The target is a glutaredoxin-like protein from Trebouxiophyceae.

Target sequence: MLVRCAYSAVAASTGGQQRRKLFLYSKEGCHLCDGLKEKIQALLDRAQFMPSPLSDISFEVRDITTEAAWWEAYSLTIPVLTVADPDGSNEVKVPRPSPRISTDRLGQHLEKALESREQET

Starting nanobody, numbered sequentially along the chain: QVQLQESGGGLVQAGGSLRLSCAASGTGVYFLTDGWYRQAPGKERELVASIYEDGSTGYADSVKGRFTISRDNAKNTVYLQMNSLKPEDTAVYYCAVRAIDTETYDEDEVYWGQGTQVTVSS

A model of the two together, with the target as the first chain:
Amino acid sequence: MLVRCAYSAVAASTGGQQRRKLFLYSKEGCHLCDGLKEKIQALLDRAQFMPSPLSDISFEVRDITTEAAWWEAYSLTIPVLTVADPDGSNEVKVPRPSPRISTDRLGQHLEKALESREQET
Amino acid sequence: QVQLQESGGGLVQAGGSLRLSCAASGTGVYFLTDGWYRQAPGKERELVASIYEDGSTGYADSVKGRFTISRDNAKNTVYLQMNSLKPEDTAVYYCAVRAIDTETYDEDEVYWGQGTQVTVSS
């Protein structure tokens, strides 16, 4: 008696991942940019082990010297953080954190910025 | 507090040159990025040139090859050398200085000069 194949539950991945974007506008030689980048990376590394709202974001560093529009917008104010929809639209500045902000407080700051966008109608 | 004093503006004929100066003063601050902005009547203020703490520079396309930003760190003074001036360069020019308090390293500030008029006659 042949046993037919058992039901295979092919775990269908839900559609493509719809991760909101976090952009850091930066430039080589920006010490404040390097400090902020390191804290963000630490938060993202934690989010791999302890799920949080930051587990679902895509982080990208943008070099303002490669695009005239970024240079014009951000040259004197780097580092600048923004959040955007998964397709990169509706980009909004995150309020500037203190250069001395702790990693934990930066995490709360970013989560608040992500929450504020969800509350828009 | 940072104070800025701009100088070097004035009236010049097209094809001429001017050198703007911006002297920054303040205690307990570290100067990061400096820039020159301009605003023509009825237009938004635009970034013209920037100089970073590593000495690298950036320019608006409309002024590349004609304008040069430089800095004397010993004097905390930023310069804008403007050559081959055109009537469309007529504007109020503002220096902007970004600085951070060296004691607290709290949130940095951008400070603005009072503005200096540059008028280029045809």

All structures and outcomes here are computed predictions, and none is a measurement of binding.

## Positions 32 and 52

What happens when the starting nanobody takes L32F in CDR1 and Y52F in CDR2? The design outperforms the start in silico and becomes the template, the best design so far, on which further mutations are made.

Binder L32 only grazes the target's own L32, while the larger F32 rests against it. At binder position 52, losing the hydroxyl costs hydrogen bonds to target W71 and S75, but the ring stays against K27 and S75 and now reaches I64 and I78. Added nonpolar contact probably outweighs the lost bonds, though either mutation could be responsible.

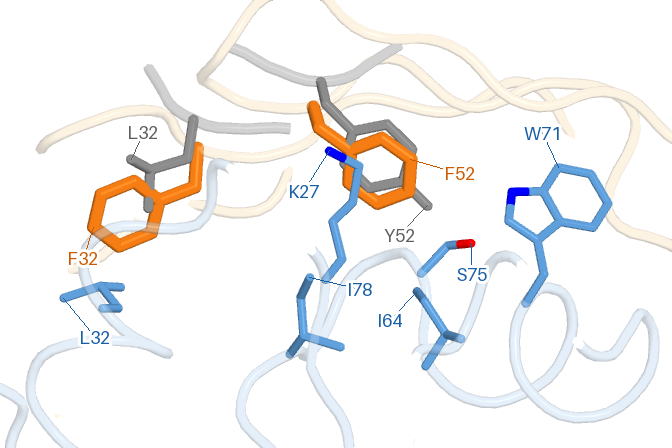
Y52F and L32F beside target K27, L32, I64, W71, S75 and I78, with old side chains in gray, new ones in orange and target residues in blue. Dashes in these pictures mark polar contacts in a single prediction; some don't hold up in repeat predictions, and the text doesn't count them.

## Positions 52, 56 and 102

How does the template respond to F52G and S56I in CDR2, with T102S in CDR3? These mutations are predicted to be highly damaging, and the template stays.

The model can no longer place the nanobody reliably. Glycine removes the ring that lies against target K27, I64, S75 and I78, and isoleucine cannot repeat the hydrogen bond from binder S56 to target K27. Binder T102 has no lasting contact, so the CDR2 losses are the likelier cause.

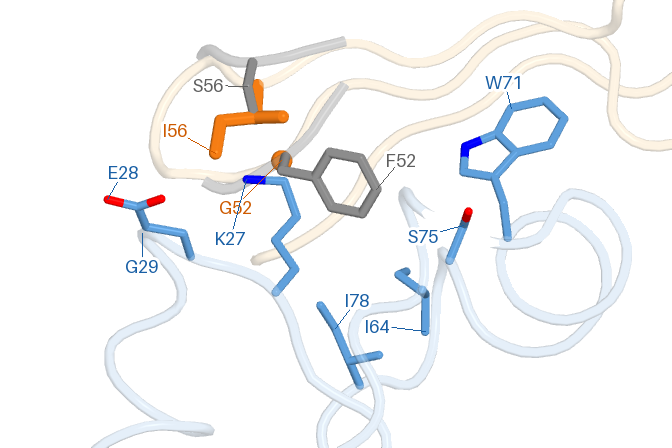
F52G and S56I laid onto the template's pose, near target K27, I64, W71, S75 and I78.

## Positions 52, 98 and 110

What follows from F52Y in CDR2 together with R98L and V110L in CDR3? By the model, this design is far less likely to bind, and it is set aside.

No dependable pose emerges. In the template, binder R98 lies against target L76 and T77 and hydrogen-bonds to the backbone of I78, which a leucine side chain cannot do. Binder V110 only brushes target L76 and T77. Since the starting nanobody docks with Y52, suspicion falls mainly on the CDR3 mutations.

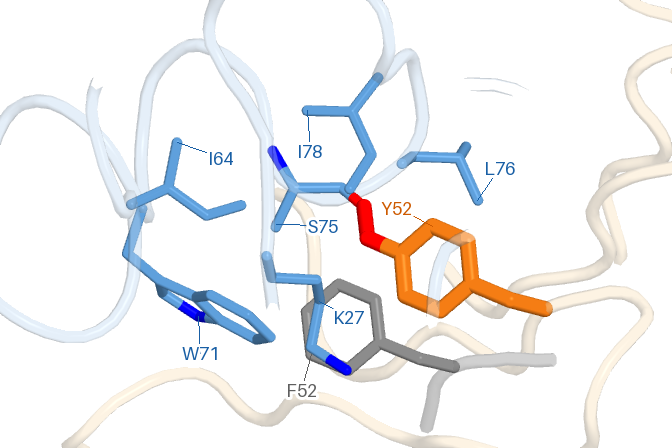
F52Y among target K27, I64, W71, S75, L76 and I78.

## Positions 98 and 105

What do R98W and Y105R, both in CDR3, do to the complex? They are predicted to destabilize it severely, so the template is unchanged.

The binding mode becomes uncertain. A rigid tryptophan may fit poorly where binder R98 reaches the backbone of target I78. Binder Y105 makes only glancing contact with target S98 and P99, but an arginine there would add positive charge near target R100.

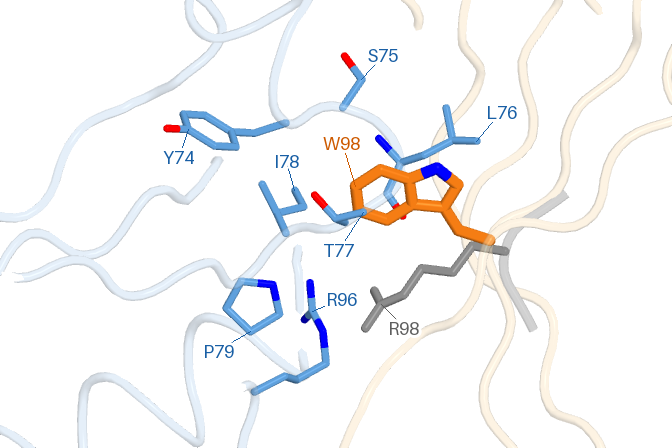
R98W laid onto the template's pose, beside target L76, T77, I78 and R96.

## Positions 50, 54 and 98

How does a design with S50D and D54N in CDR2 and R98K in CDR3 fare? It underperforms the template by a wide margin in silico and is dropped.

The model finds no convincing arrangement, and any of the mutations could be to blame. Binder S50 touches and hydrogen-bonds to target W71, where a charged aspartate may be hard to bury. Neutral N54 cannot keep the salt bridge to target K27. Binder K98 remains positive, like the nearby target R96, and may miss arginine's backbone bond.

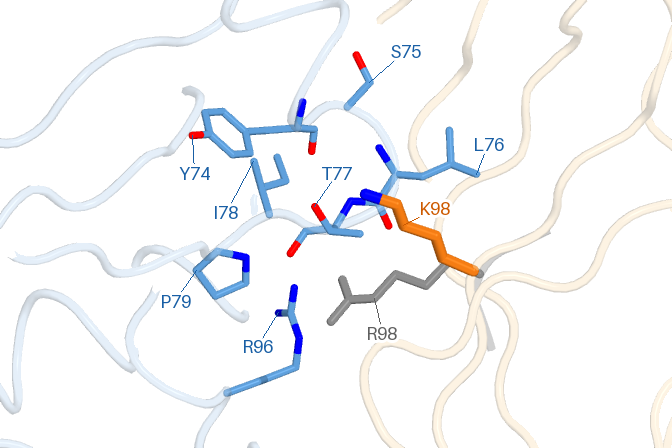
R98K laid onto the template's pose, with target L76, T77, I78 and R96.

## Positions 35 and 54

What is the effect of G35A in CDR1 with D54T in CDR2? The pair is predicted to weaken binding and is not carried forward.

Binder A35 meets target L76 more fully than glycine does, but binder R98 loses its own contact with L76. Binder T54 still sits against target G29, without the salt bridge to K27. The missing charge pair is a plausible cause, as is crowding around L76.

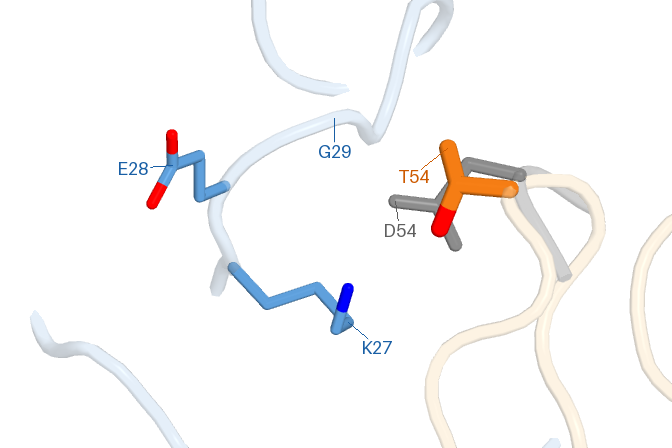
D54T next to target K27, E28 and G29.

## Position 32

What does F32Y in CDR1 do on its own? The nanobody becomes much less likely to bind, by the model, and F32 stays in the template.

Binder F32 rests on target L32, whereas the tyrosine version has no reliable pose. The only difference is a hydroxyl, which suggests that this greasy spot lacks the room or a partner for a polar tip.

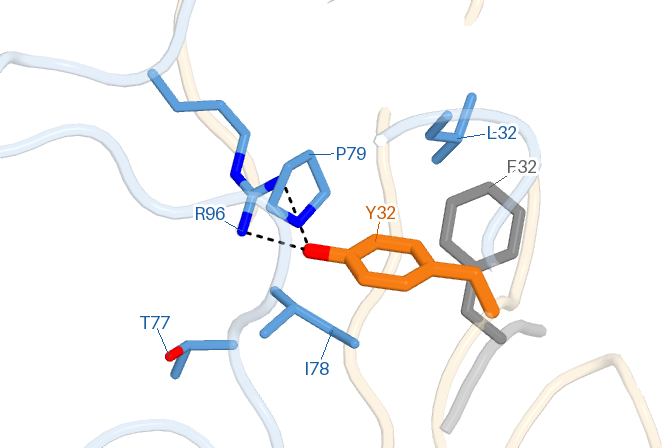
F32Y near target L32, T77, I78, P79 and R96.

## Positions 54 and 59

Where do D54G and Y59K, both in CDR2, leave the design? It falls far behind the template in silico, and neither mutation is kept.

The model cannot settle on a complex. Glycine gives up the side chain that pairs with target K27 and touches G29, while lysine puts a charge where binder Y59 skims target W71. Every design so far that removes D54 does worse, consistent with a useful salt bridge, although each carries other mutations too.

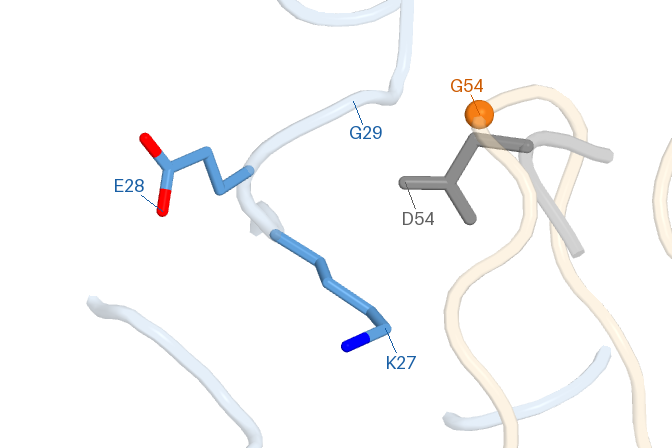
D54G beside target K27, E28 and G29.

## Positions 98 and 105 revisited

What comes of combining R98K with Y105R in CDR3? The combination is predicted to weaken binding sharply, and the template stands.

Again there is no trustworthy pose. Lysine is shorter than arginine and may not reach the backbone of target I78 in the same way. Binder R105 adds positive charge toward a target loop that already carries R96 and R100. The two effects cannot be separated here.

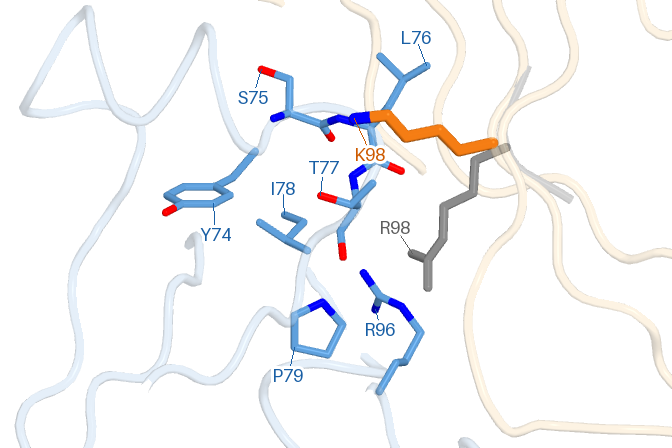
R98K laid onto the template's pose, facing target L76, T77, I78 and R96.

## Position 106

How does the model treat D106E in CDR3? The mutation is predicted to be advantageous, and this design becomes the template.

Binder D106 has no consistent contact with the target. Glutamate, one carbon longer, just reaches target S98 and R100. Bringing a negative charge closer to that arginine may help, though contact this light explains the gain only in part.

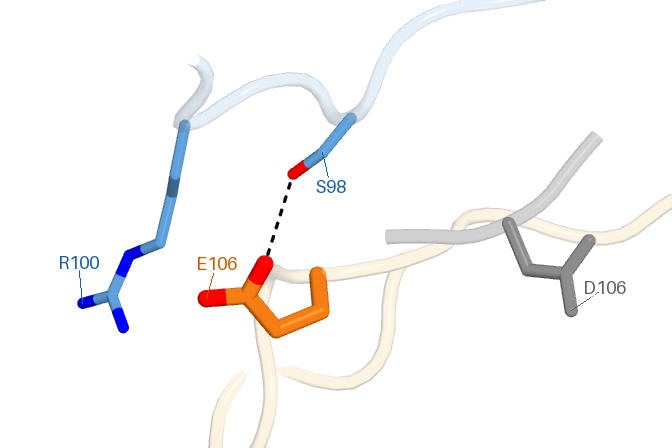
D106E near target S98 and R100, with the old binder laid onto the new pose.

## Positions 32, 98 and 101

What happens with F32L in CDR1 plus R98Q and D101S in CDR3? Together they are predicted to stabilize the complex greatly, and all three pass into the new template.

Binder Q98 keeps the hydrogen bond to the backbone of target I78 and lies against L76. It gives up arginine's contact with T77 and bond to the L76 backbone, but no longer holds a positive charge near target R96. The restored binder L32 still rests on target L32, and position 101 has no stable contact before or after.

CDR1 also gains contacts: binder Y30 meets target H31, and binder T33 touches target S75 and bonds to its backbone. Relief of charge repulsion is an attractive explanation, but no design isolates it.

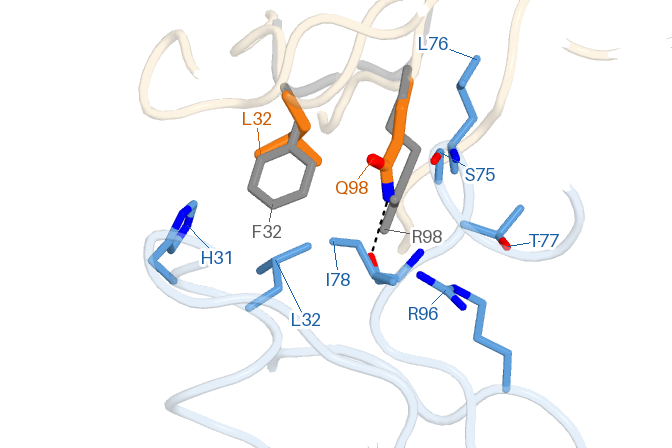
R98Q and F32L with target H31, L32, S75, L76, I78 and R96.

## Position 58

What does G58I in CDR2 bring? It is predicted to be very damaging, so the glycine remains.

Binder G58 only just touches target W71, and with isoleucine the model loses the pose. A branched side chain may collide with W71 or distort a backbone that relies on glycine.

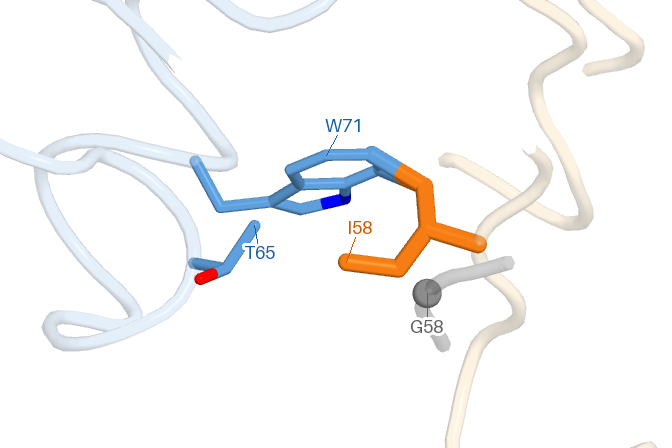
G58I beside target T65 and W71.

## Position 105

How does Y105R in CDR3 fare alone? The design underperforms the template in silico and is discarded.

In the current template, binder Y105 hydrogen-bonds to target H31 and lies against L32, P99 and R100. Arginine holds none of these contacts, perhaps because target R100 repels it. The contacts of binder Y30 with target H31 and binder T33 with target S75 also disappear, so the tyrosine may help seat CDR1.

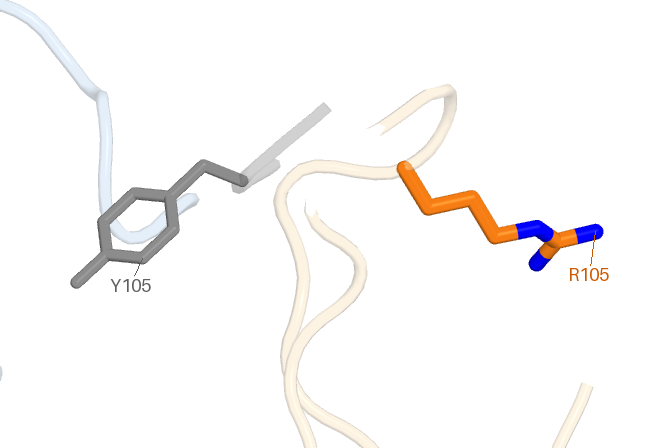
Y105R with the old binder laid onto the new pose and no target residue close enough to be drawn.

## Position 108

What is the result of D108E in CDR3? The model makes this design far less likely to bind, and the template keeps D108.

Binder D108 forms a salt bridge with target R96 while touching target L32. Glutamate keeps the bridge but leans on R96 and leaves L32, and binder Y30 and T33 lose their hold on target H31 and S75. The charge is the same, so the extra length probably shifts the fit.

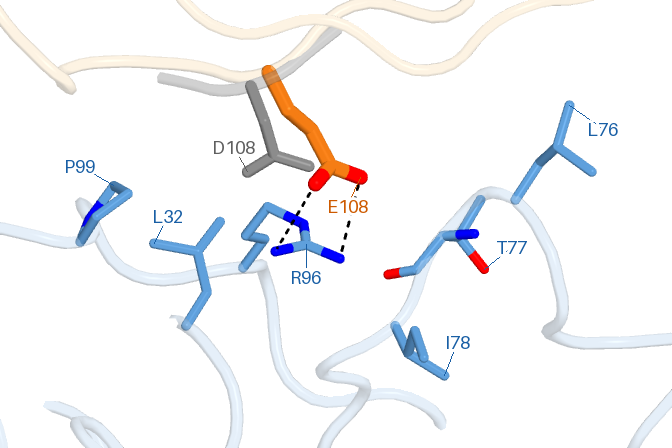
D108E among target L32, L76, I78, R96 and P99.

## Positions 59, 104 and 105

How do Y59F in CDR2 and T104S and Y105K in CDR3 affect the template? They are predicted to destabilize the complex markedly and are not adopted.

Binder positions 59 and 104 keep their faint contacts with target W71 and R100, respectively. Binder K105 loses the tyrosine's contacts and merely grazes target S98, while binder Y30 and E53 both part from target H31. The resemblance to Y105R points to position 105 as the probable main cause.

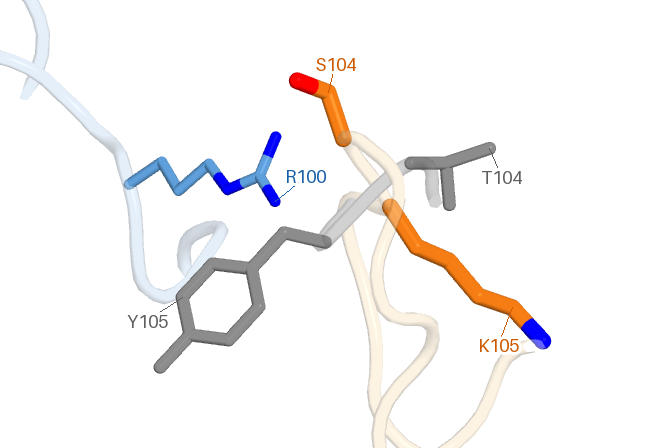
Y105K and T104S near target R100, with the old binder laid onto the new pose.

## Position 98

What does Q98Y in CDR3 do? It is predicted to weaken binding drastically, leaving the template as it is.

Binder Q98 fits against target L76 and bonds to the I78 backbone, but tyrosine yields no credible pose. As with tryptophan earlier, a bulky ring seems ill suited to this spot.

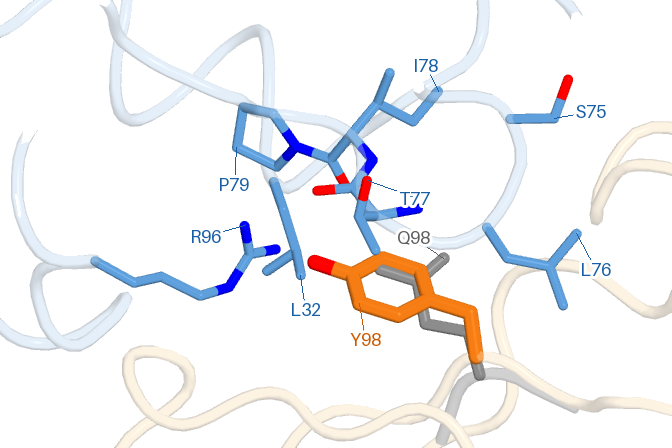
Q98Y laid onto the template's pose, near target L32, L76, T77, I78 and R96.

## What this target favors

The best design carries Y52F, R98Q, D101S and D106E. It has a confidently modelled interface and is much more likely to bind than the start, by the model.

Its sequence is: QVQLQESGGGLVQAGGSLRLSCAASGTGVYFLTDGWYRQAPGKERELVASIFEDGSTGYADSVKGRFTISRDNAKNTVYLQMNSLKPEDTAVYYCAVQAISTETYEEDEVYWGQGTQVTVSS

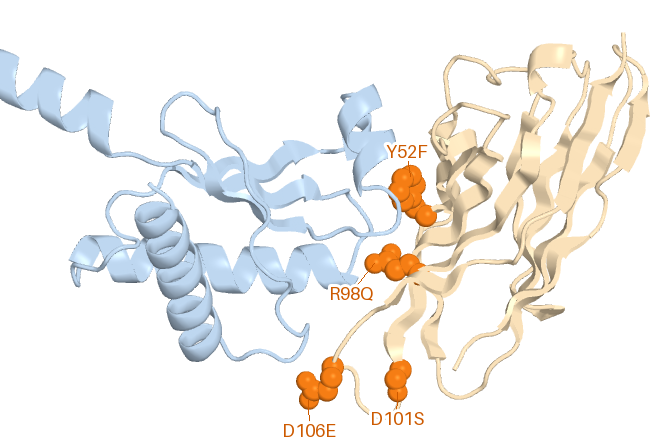
The whole final complex, with the target in pale blue, the binder in pale orange and side chains that differ from the start as orange spheres.

The predictions favor a nanobody that covers the target's nonpolar residues closely. Binder F52 lies against target I64, W71 and I78, while L47 and a small S50 also meet W71. Binder T33, Y37 and V110 gather around target L76. Binder position 32 suits a nonpolar side chain against target L32, and position 105 suits a tyrosine spanning target H31, L32, P99 and R100.

They also favor acidic partners for the target's positive charges. In the best design, binder D54 pairs with target K27, E106 with R100 and D108 with R96. Reach matters, with glutamate preferred at 106 and aspartate at 108. At binder position 98, the favored choice is a neutral glutamine that bonds to the backbone of target I78.

On the binder, the predictions argue against rings at 98, a positive charge at 105, a tyrosine hydroxyl at 32 and bulk at 58. Designs that remove the ring at 52 or the acid at 54 also fare worse in silico, though always in company with other mutations.